# Designing a minibinder against a type 11 methyltransferase

How can a small protein cover a surface that mixes oily side chains with polar and charged ones? This largely helical site on a type 11 methyltransferase from Hyphomicrobiales presents leucines and phenylalanines alongside serines and arginines. A binder has to bury the first kind while leaving the second with water or polar partners.

Target sequence: MTDIAQGFRDADGGMLQELTHCLGVLNDLPLFRSYKARTWAALGVRDGDKVVDVACGTGFDVIEMAKRFPAAEIFGVDRSEGLLGAARSRAQGLGNVRFLQANADRLPLQTDAFDGARIDRALQHIEDPRASLREMVRVTRPGGRIVAAEPDWGTFVLYNGAGAASAKMSEVWLRSFRNPFVGRELGVMLDECGVTDLQCEAHALATTDLACADAVFDLPRLCRNCVEAGVLTPQQADLWRENALAVSEKGAFFAGVNILTFHGTVSA

Starting binder, 82 residues: GAEERRKQYLKDLRNALKAMAEQGESMYFTLELMASFYEDNKADVSQEDQKEVLVAFMKARFGIEFSDDEADAVADKLFPLN

Here is the predicted structure of the unmutated complex.
């Protein structure tokens, strides 16, 4: 019987190697899900509540919240009808879920209609995060809850024993995001929107497994981007990779980032 | 009936994958979607149908061509029958 990860390790081609890494670490899918239950709890959902998940994608959080809070109504909003089609398909059989197509900065929802609003790993890509947060506050009644969870990519760390090259790679990684620092900015933005009783929880996503980091942080692509940008020579990227593999075999490789969750209450 | 649900499943999956590609989504999260979508809806689709979507999409999006044995191995990992 052929181990699929082993079968692909012998092939040339960046995409085939990337597939092999992804397949080898699929059991690590929970890494970017480990903080989510805390964000659902922070909404303080009660029976009869209506909550909205903004930029819900394929609806993972909407569906989990609907199962966890069967006496609440859970709305999902996303700009992509393609993603919502999958979300609706996944939600078949749940009677307390509704999906609507919309941009996060202009919700087709009435002022004060909701008891809570949540957004997760979307503001990092949104042109105007403040506009989206204002809409979340607008649709949430006074006394309702706001929850926002975002990476602070300024805390993205790679270490293979060679700090200078690793730091350059982390810097190039920031260019992948419209708002790489939005996680640390959430508190100030929510305060500006009239959210009070603000609290912050940090969740460190960390791995010492290079294969996991390759898949989750797309390190092979990051290395290629560093070479294309002239930040590393091809020889420097190759050396970084060889060193990362060697230290990973000893359990000494490190990659990590903080997800920051801010939550609070809409003021009167 | 069952055939209508199967067709709708495949349409929804293909549309979601297209949307992820347009957004530049990584291979990791693309595979995560395929696996989780199958798990949530496997009463509506066969593993073979899902494998065909995988093979076609990975070729079109990422340029990966599977041998039959490779496609079977990947499908068994991502789309378990039980």
């Amino acid at each position: 019987m052929t181990d699929i990860a082993q079968g692909f390790r012998d092939a040339d081609g960046g995409m085939l190697q990337e597939l092999t890494h992804c397949l080898g670490v699929l059991n690590d899918l929970p890494l970017f899900r480990s903080y989510k239950a805390r964000t659902w709890a922070a909404l303080g959902v009660r029976d009869g509540d209506k909550v909205v998940d903004v930029a819900c994608g394929t609806g993972f959080d909407v569906i989990e919240m609907a199962k966890r809070f069967p006496a609440a109504e859970i709305f999902g909003v996303d700009r992509s009808e393609g993603l919502l089609g999958a979300a609706r398909s996944r939600a078949q059989g749940l009677g307390n879920v509704r999906f609507l197509q919309a941009n996060a900065d202009r919700l087709p929802l009435q002022t004060d209609a909701f008891d809570g609003a949540r957004i997760d790993r979307a503001l990092q890509h949104i042109e105007d995060p403040r506009a989206s947060l204002r809409e979340m506050v607008r649709v949430t009644r006074p006394g309702g809850r706001i929850v926002a969870a975002e990476p602070d990519w300024g805390t993205f760390v790679l270490y293979n024993g060679a700090g200078a090259a690793s730091a350059k790679m982390s810097e190039v990684w920031l260019r992948s995001f419209r708002n790489p620092f939005v996680g640390r900015e959430l508190g100030v933005m929510l305060d500006e929107c009239g959210v009070t009783d603000l609290q912050c929880e940090a969740h460190a996503l960390a791995t010492t497994d290079l294969a996991c980091a390759d898949a989750v942080f797309d390190l092979p692509r990051l290395c290629r981007n560093c070479v294309e940008a002239g930040v590393l020579t091809p020889q420097q990227a190759d050396l970084w990779r060889e060193n990362a593999l060697a230290v990973s075999e000893k359990g000494a490789f490190f990659a990590g980032v903080n997800i920051l969750t801010f939550h609070g209450t809409v003021s009167a | 009936g069952a055939e209508e649900r199967r067709k709708q499943y495949l349409k929804d999956l293909r549309n979601a994958l297209k949307a992820m590609a347009e957004q530049g989504e990584s291979m990791y999260f693309t595979l995560e979607l395929m696996a989780s979508f199958y798990e949530d809806n496997k009463a509506d689709v066969s593993q073979e149908d899902q494998k065909e979507v995988l093979v076609a999409f990975m070729k079109a999006r990422f340029g990966i061509e599977f041998s039959d044995d490779e496609a079977d191995a990947v499908a068994d990992k991502l789309f378990p029958l039980n």

All structures and changes in binding described here are computed predictions, unconfirmed by measurement. Each variant makes one substitution in the working design, meaning the best binder so far, and is compared with it.

## 1. F66L

What happens when leucine replaces Phe66 in a binder loop?

Result: The substitution is predicted to be tolerated, and the working design stays unchanged. Phenylalanine rests against target Phe8 and Leu19, whereas leucine only grazes these and Leu16. Binder Met58 now meets target Leu19, which may help compensate.

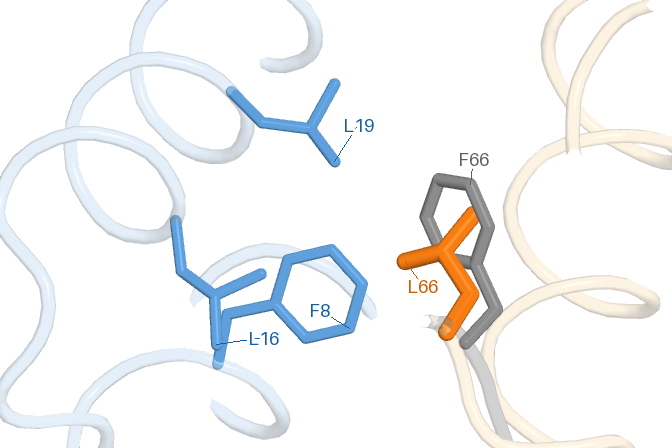
F66L beside target Phe8, Leu16 and Leu19, with the old side chain gray, the new one orange and target residues blue. In every panel, a dashed line is a polar contact in that particular model; a bond that most other predictions lack is treated as absent in the text.

## 2. D40E

Does lengthening Asp40 to glutamate in the binder's second helix matter?

Result: The change is computed to be neutral and is not kept. Either acid lies against target Arg90 and forms a salt bridge with it, suggesting that this pairing accommodates both lengths.

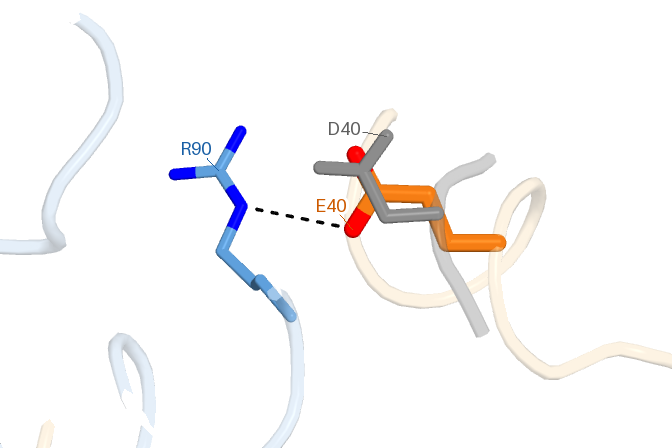
D40E beside target Arg90.

## 3. F37V

How does valine fare in place of Phe37, also in the binder's second helix?

Result: This variant is a poorer predicted binder and is dropped. The phenyl ring covers target Ala86, Ser89 and Arg90, a span probably beyond valine's reach. No reliable bound arrangement emerges, so that explanation rests on the old contacts alone.

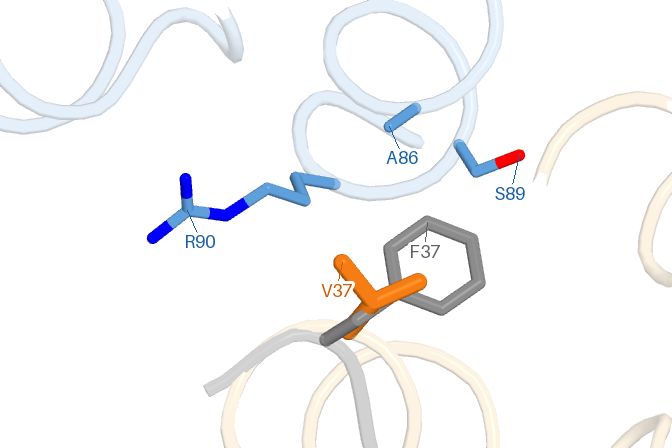
F37V with target Ala86, Ser89 and Arg90.

## 4. F62W

What comes of enlarging Phe62 to tryptophan in the binder's third helix?

Result: The swap is predicted to be harmless, but phenylalanine stays. Both rings lean on target Met15, and the larger one finds no additional partner.

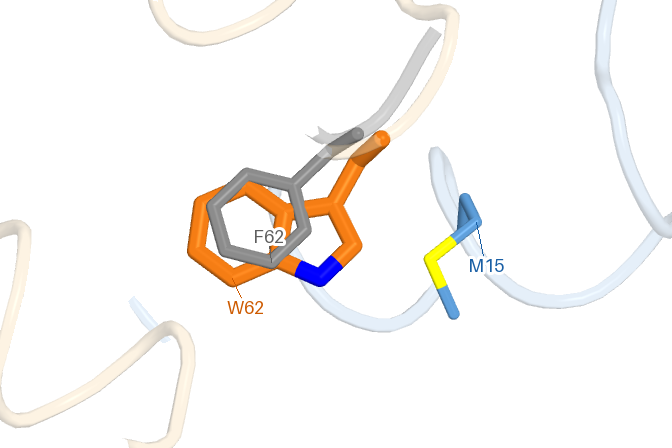
F62W next to target Met15.

## 5. A43D

What if Ala43, in a binder loop, becomes aspartate?

Result: The substitution is computed to be favorable and enters the working design. Neither residue touches the target consistently. Elsewhere, binder Tyr28 gains a hydrogen bond to the backbone of target Val25, while binder Phe66 and Ala73 lose their packing against target Phe8 and Ile4, respectively. These shifts do not clearly explain the gain.

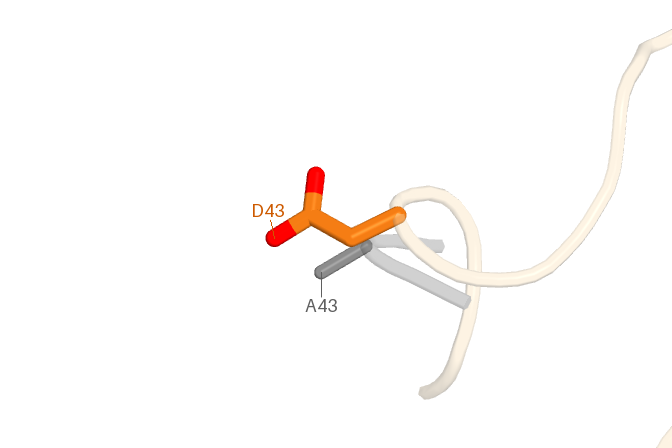
A43D, with no target residue near enough to draw.

## 6. D12G

How does the binder respond to glycine in place of Asp12 in its first helix?

Result: Glycine is predicted to be damaging, so aspartate remains. Asp12 sits against target Gly85 and Ser89, and the variant cannot be placed on the target with confidence. Removing the side chain probably sacrifices that fit, and glycine's flexibility may also loosen the helix.

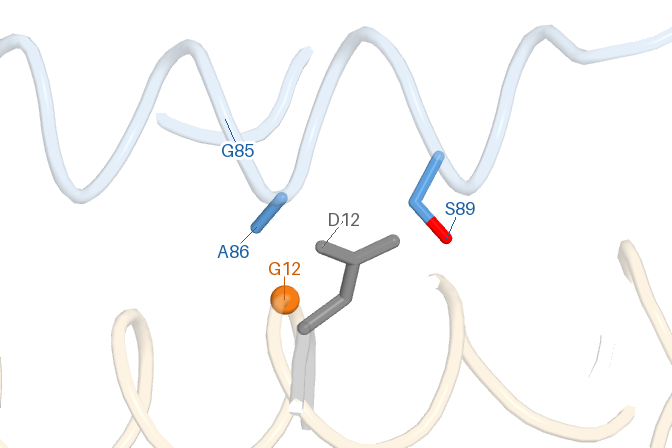
D12G with target Gly85, Ala86 and Ser89.

## 7. F29Y

What does tyrosine's extra hydroxyl do at Phe29 in the binder's second helix?

Result: The addition is computed to be unfavorable and is discarded. Phenylalanine nestles against target Val216, while tyrosine only brushes Val216 and Phe32. Binder Tyr28 also loses its hydrogen bond to target Val25. The hydroxyl may be awkward to fit among these nonpolar neighbors.

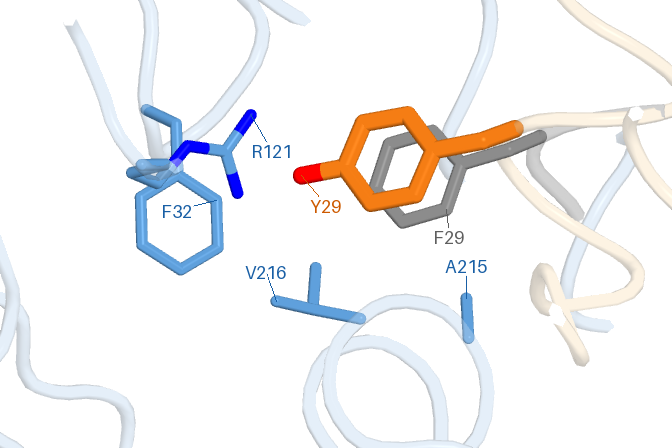
F29Y amid target Phe32, Arg121, Ala215 and Val216.

## 8. F29P

And what about proline at the same binder position?

Result: Proline is predicted to be harmful, and Phe29 stays. The ring that meets target Val216 is gone, and the modelled complex is too uncertain to show new contacts. Proline also lacks the backbone hydrogen that helices use for bonding, so it may distort this one.

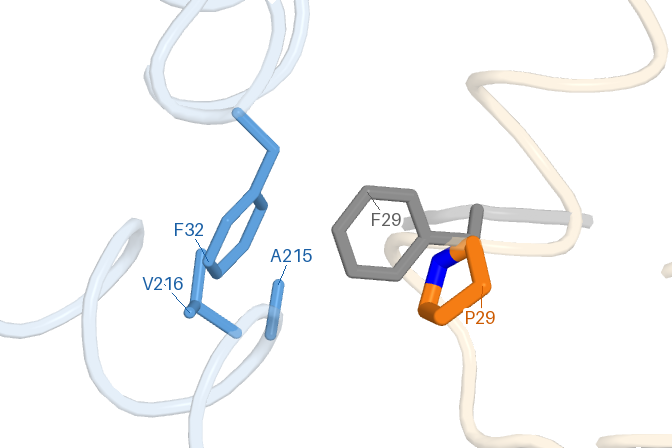
F29P near target Phe32, Ala215 and Val216.

## 9. A16W

What follows when Ala16 in the binder's first helix becomes tryptophan?

Result: The variant is a poorer predicted binder and is set aside. Alanine lightly touches target Gly82, Leu83 and Ala86, whereas tryptophan yields no dependable binding geometry. Its large ring probably lacks room between the two proteins.

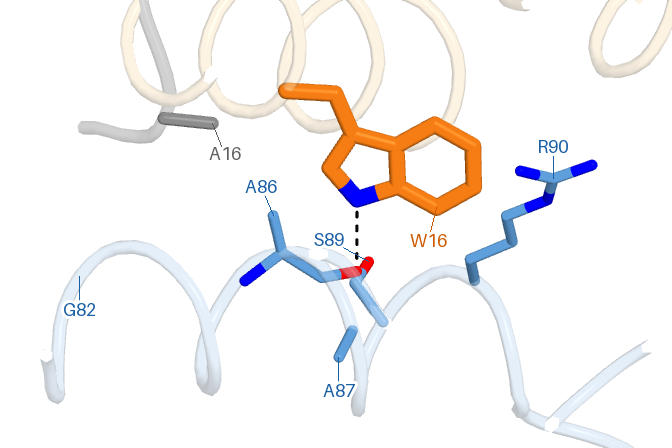
A16W facing target Gly82, Ala86, Ala87, Ser89 and Arg90.

## 10. L33F

How does phenylalanine compare with Leu33 in the binder's second helix?

Result: It is predicted to be strongly advantageous and joins A43D in the working design. Leucine contacts target Thr58, and phenylalanine keeps that contact while extending to Ala86 and Arg90. Binder Met20 also settles against target Leu83, and binder Ser36 gains a hydrogen bond to target Arg90. The broader ring plausibly fills space that leucine leaves open.

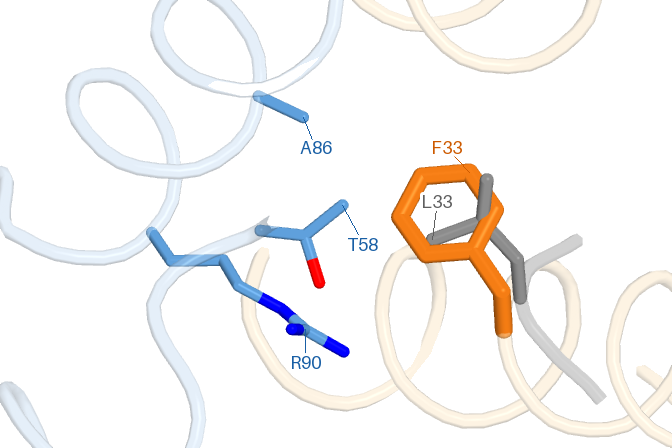
L33F with target Thr58, Ala86 and Arg90.

## 11. A19T

What is the effect of threonine at Ala19 in the binder's first helix?

Result: Threonine is predicted to be tolerated, though it is not adopted. Alanine fits against target Gly82 and Leu83. Threonine retains only Leu83, and its hydroxyl finds no hydrogen-bond partner on the target.

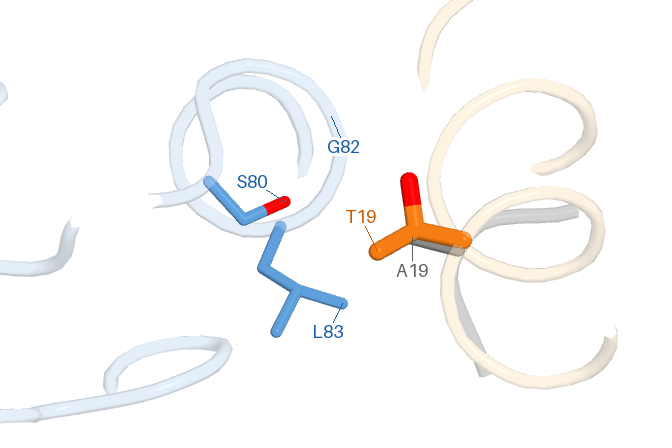
A19T near target Ser80, Gly82 and Leu83.

## 12. A73S

Does it matter if Ala73 in the binder's fourth helix becomes serine?

Result: The variant is a comparable predicted binder, so alanine stays. Close contact with target Ile4 fades to a light touch, suggesting that this contact contributes little.

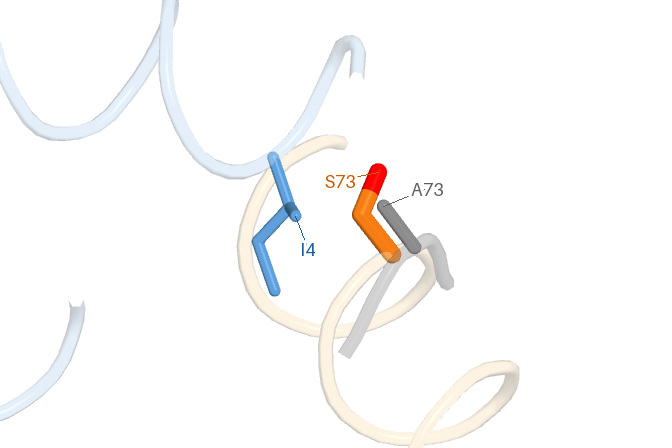
A73S beside target Ile4.

## 13. N41F

What happens when phenylalanine replaces Asn41 in the binder's second helix?

Result: The exchange is computed to be neutral and is not carried forward. Asparagine's hydrogen bond to target Ser89 gives way to ring contacts with Ser89 and Arg90. Binder Asp12 picks up a hydrogen bond to that serine, but binder Phe37 loses its packing there. The gains and losses may cancel.

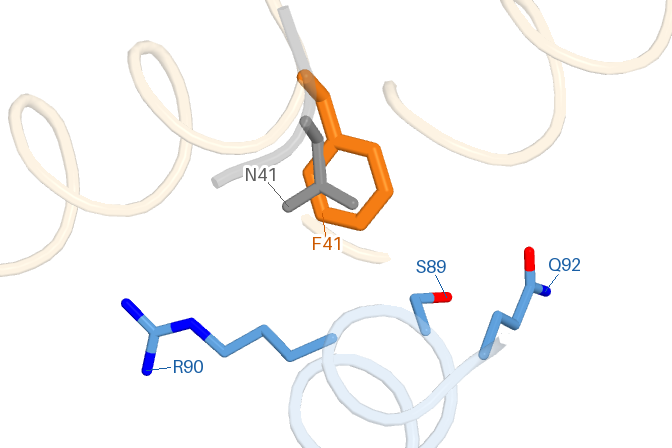
N41F with target Ser89, Arg90 and Gln92.

## 14. S36Y

How does tyrosine fare at Ser36 in the binder's second helix?

Result: It is predicted to be harmless, and the working design keeps serine. A hydrogen bond to target Arg90 is traded for one to Arg33, with the ring lying against target Arg33 and Phe60. Binder Met27 and Tyr28 meanwhile lose some packing, perhaps offsetting the new contacts.

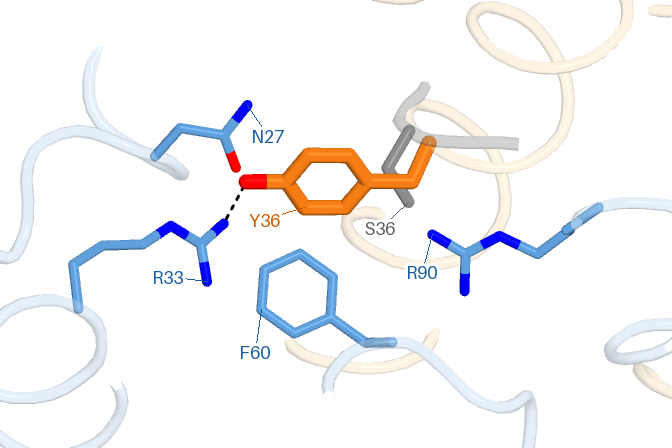
S36Y among target Asn27, Arg33, Phe60 and Arg90.

## 15. Y28Q

What if glutamine takes the place of Tyr28 in the binder's second helix?

Result: This substitution is computed to be unfavorable and is left behind. Tyrosine spans target Cys22, Val25, Leu26, Ala215 and Val216, of which glutamine keeps only Ala215. A slender polar side chain seems a poor cover for this hydrophobic patch.

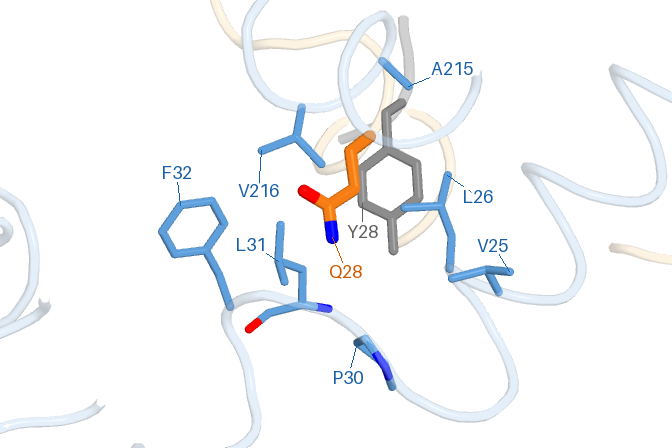
Y28Q with target Val25, Leu26, Pro30, Leu31, Phe32, Ala215 and Val216.

## 16. N41L

What happens when leucine replaces Asn41 in the binder's second helix?

Result: The variant is a far better predicted binder and becomes the working design. Leucine rests against target Ser89 where asparagine forms a hydrogen bond. Binder Tyr9 now meets that serine, binder Asp12 hydrogen-bonds to it, and binder Ala16 closes on target Leu83.

Since the Asp12 bond also appears with N41F, neither that bond nor hydrophobicity alone explains the gain. Leucine may simply fit better, leaving binder Phe37 in contact with the serine.

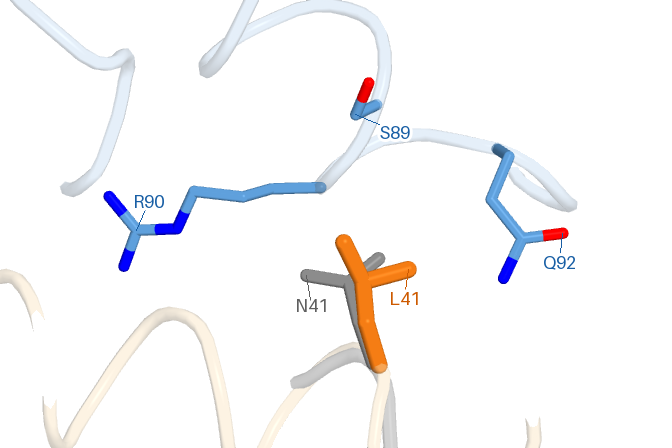
N41L with target Ser89, Arg90 and Gln92.

## The final design

The best design carries A43D, L33F and N41L. It is a far better predicted binder than the starting design, and its interface is modelled with confidence.

Final sequence: GAEERRKQYLKDLRNALKAMAEQGESMYFTLEFMASFYEDLKDDVSQEDQKEVLVAFMKARFGIEFSDDEADAVADKLFPLN

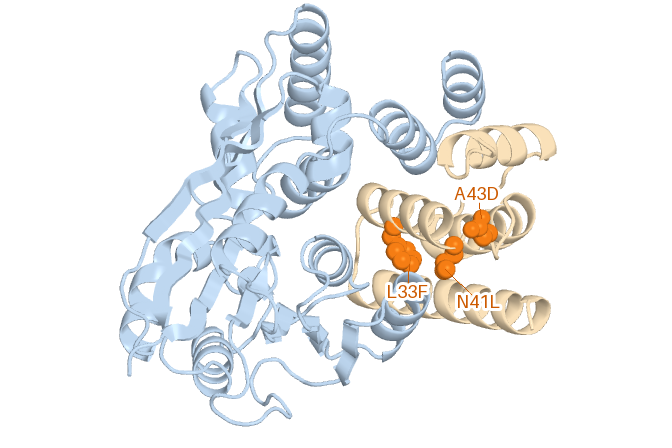
The final complex, with the target pale blue, the binder pale orange and side chains that differ from the start as orange spheres.

## What does this target want from a binder?

The predictions favor aromatic side chains along the binder's second helix. Tyr28 covers the hydrophobic patch around target Leu26 and Val216, Phe29 meets target Phe32, Phe33 bridges target Thr58 and Ala86, and Phe37 lies across target Ala86, Ser89 and Arg90. At binder position 41, leucine is preferred to both asparagine and phenylalanine.

Around this core, either acid at binder position 40 pairs with target Arg90, and binder Glu32, which is never varied, pairs with target Arg33. Binder Phe62, Ile64, Phe66, Val74 and Leu78 cover nonpolar residues near the target's N-terminus, with some latitude in size at 62 and 66. Aspartate is favored at binder position 43, for unclear reasons.

Within the binder, the predictions argue against trading the rings at 28 and 37 for glutamine and valine, respectively, and against tyrosine or proline at 29, glycine at 12 and tryptophan at 16. They appear to reward added bulk only where it fits the available space.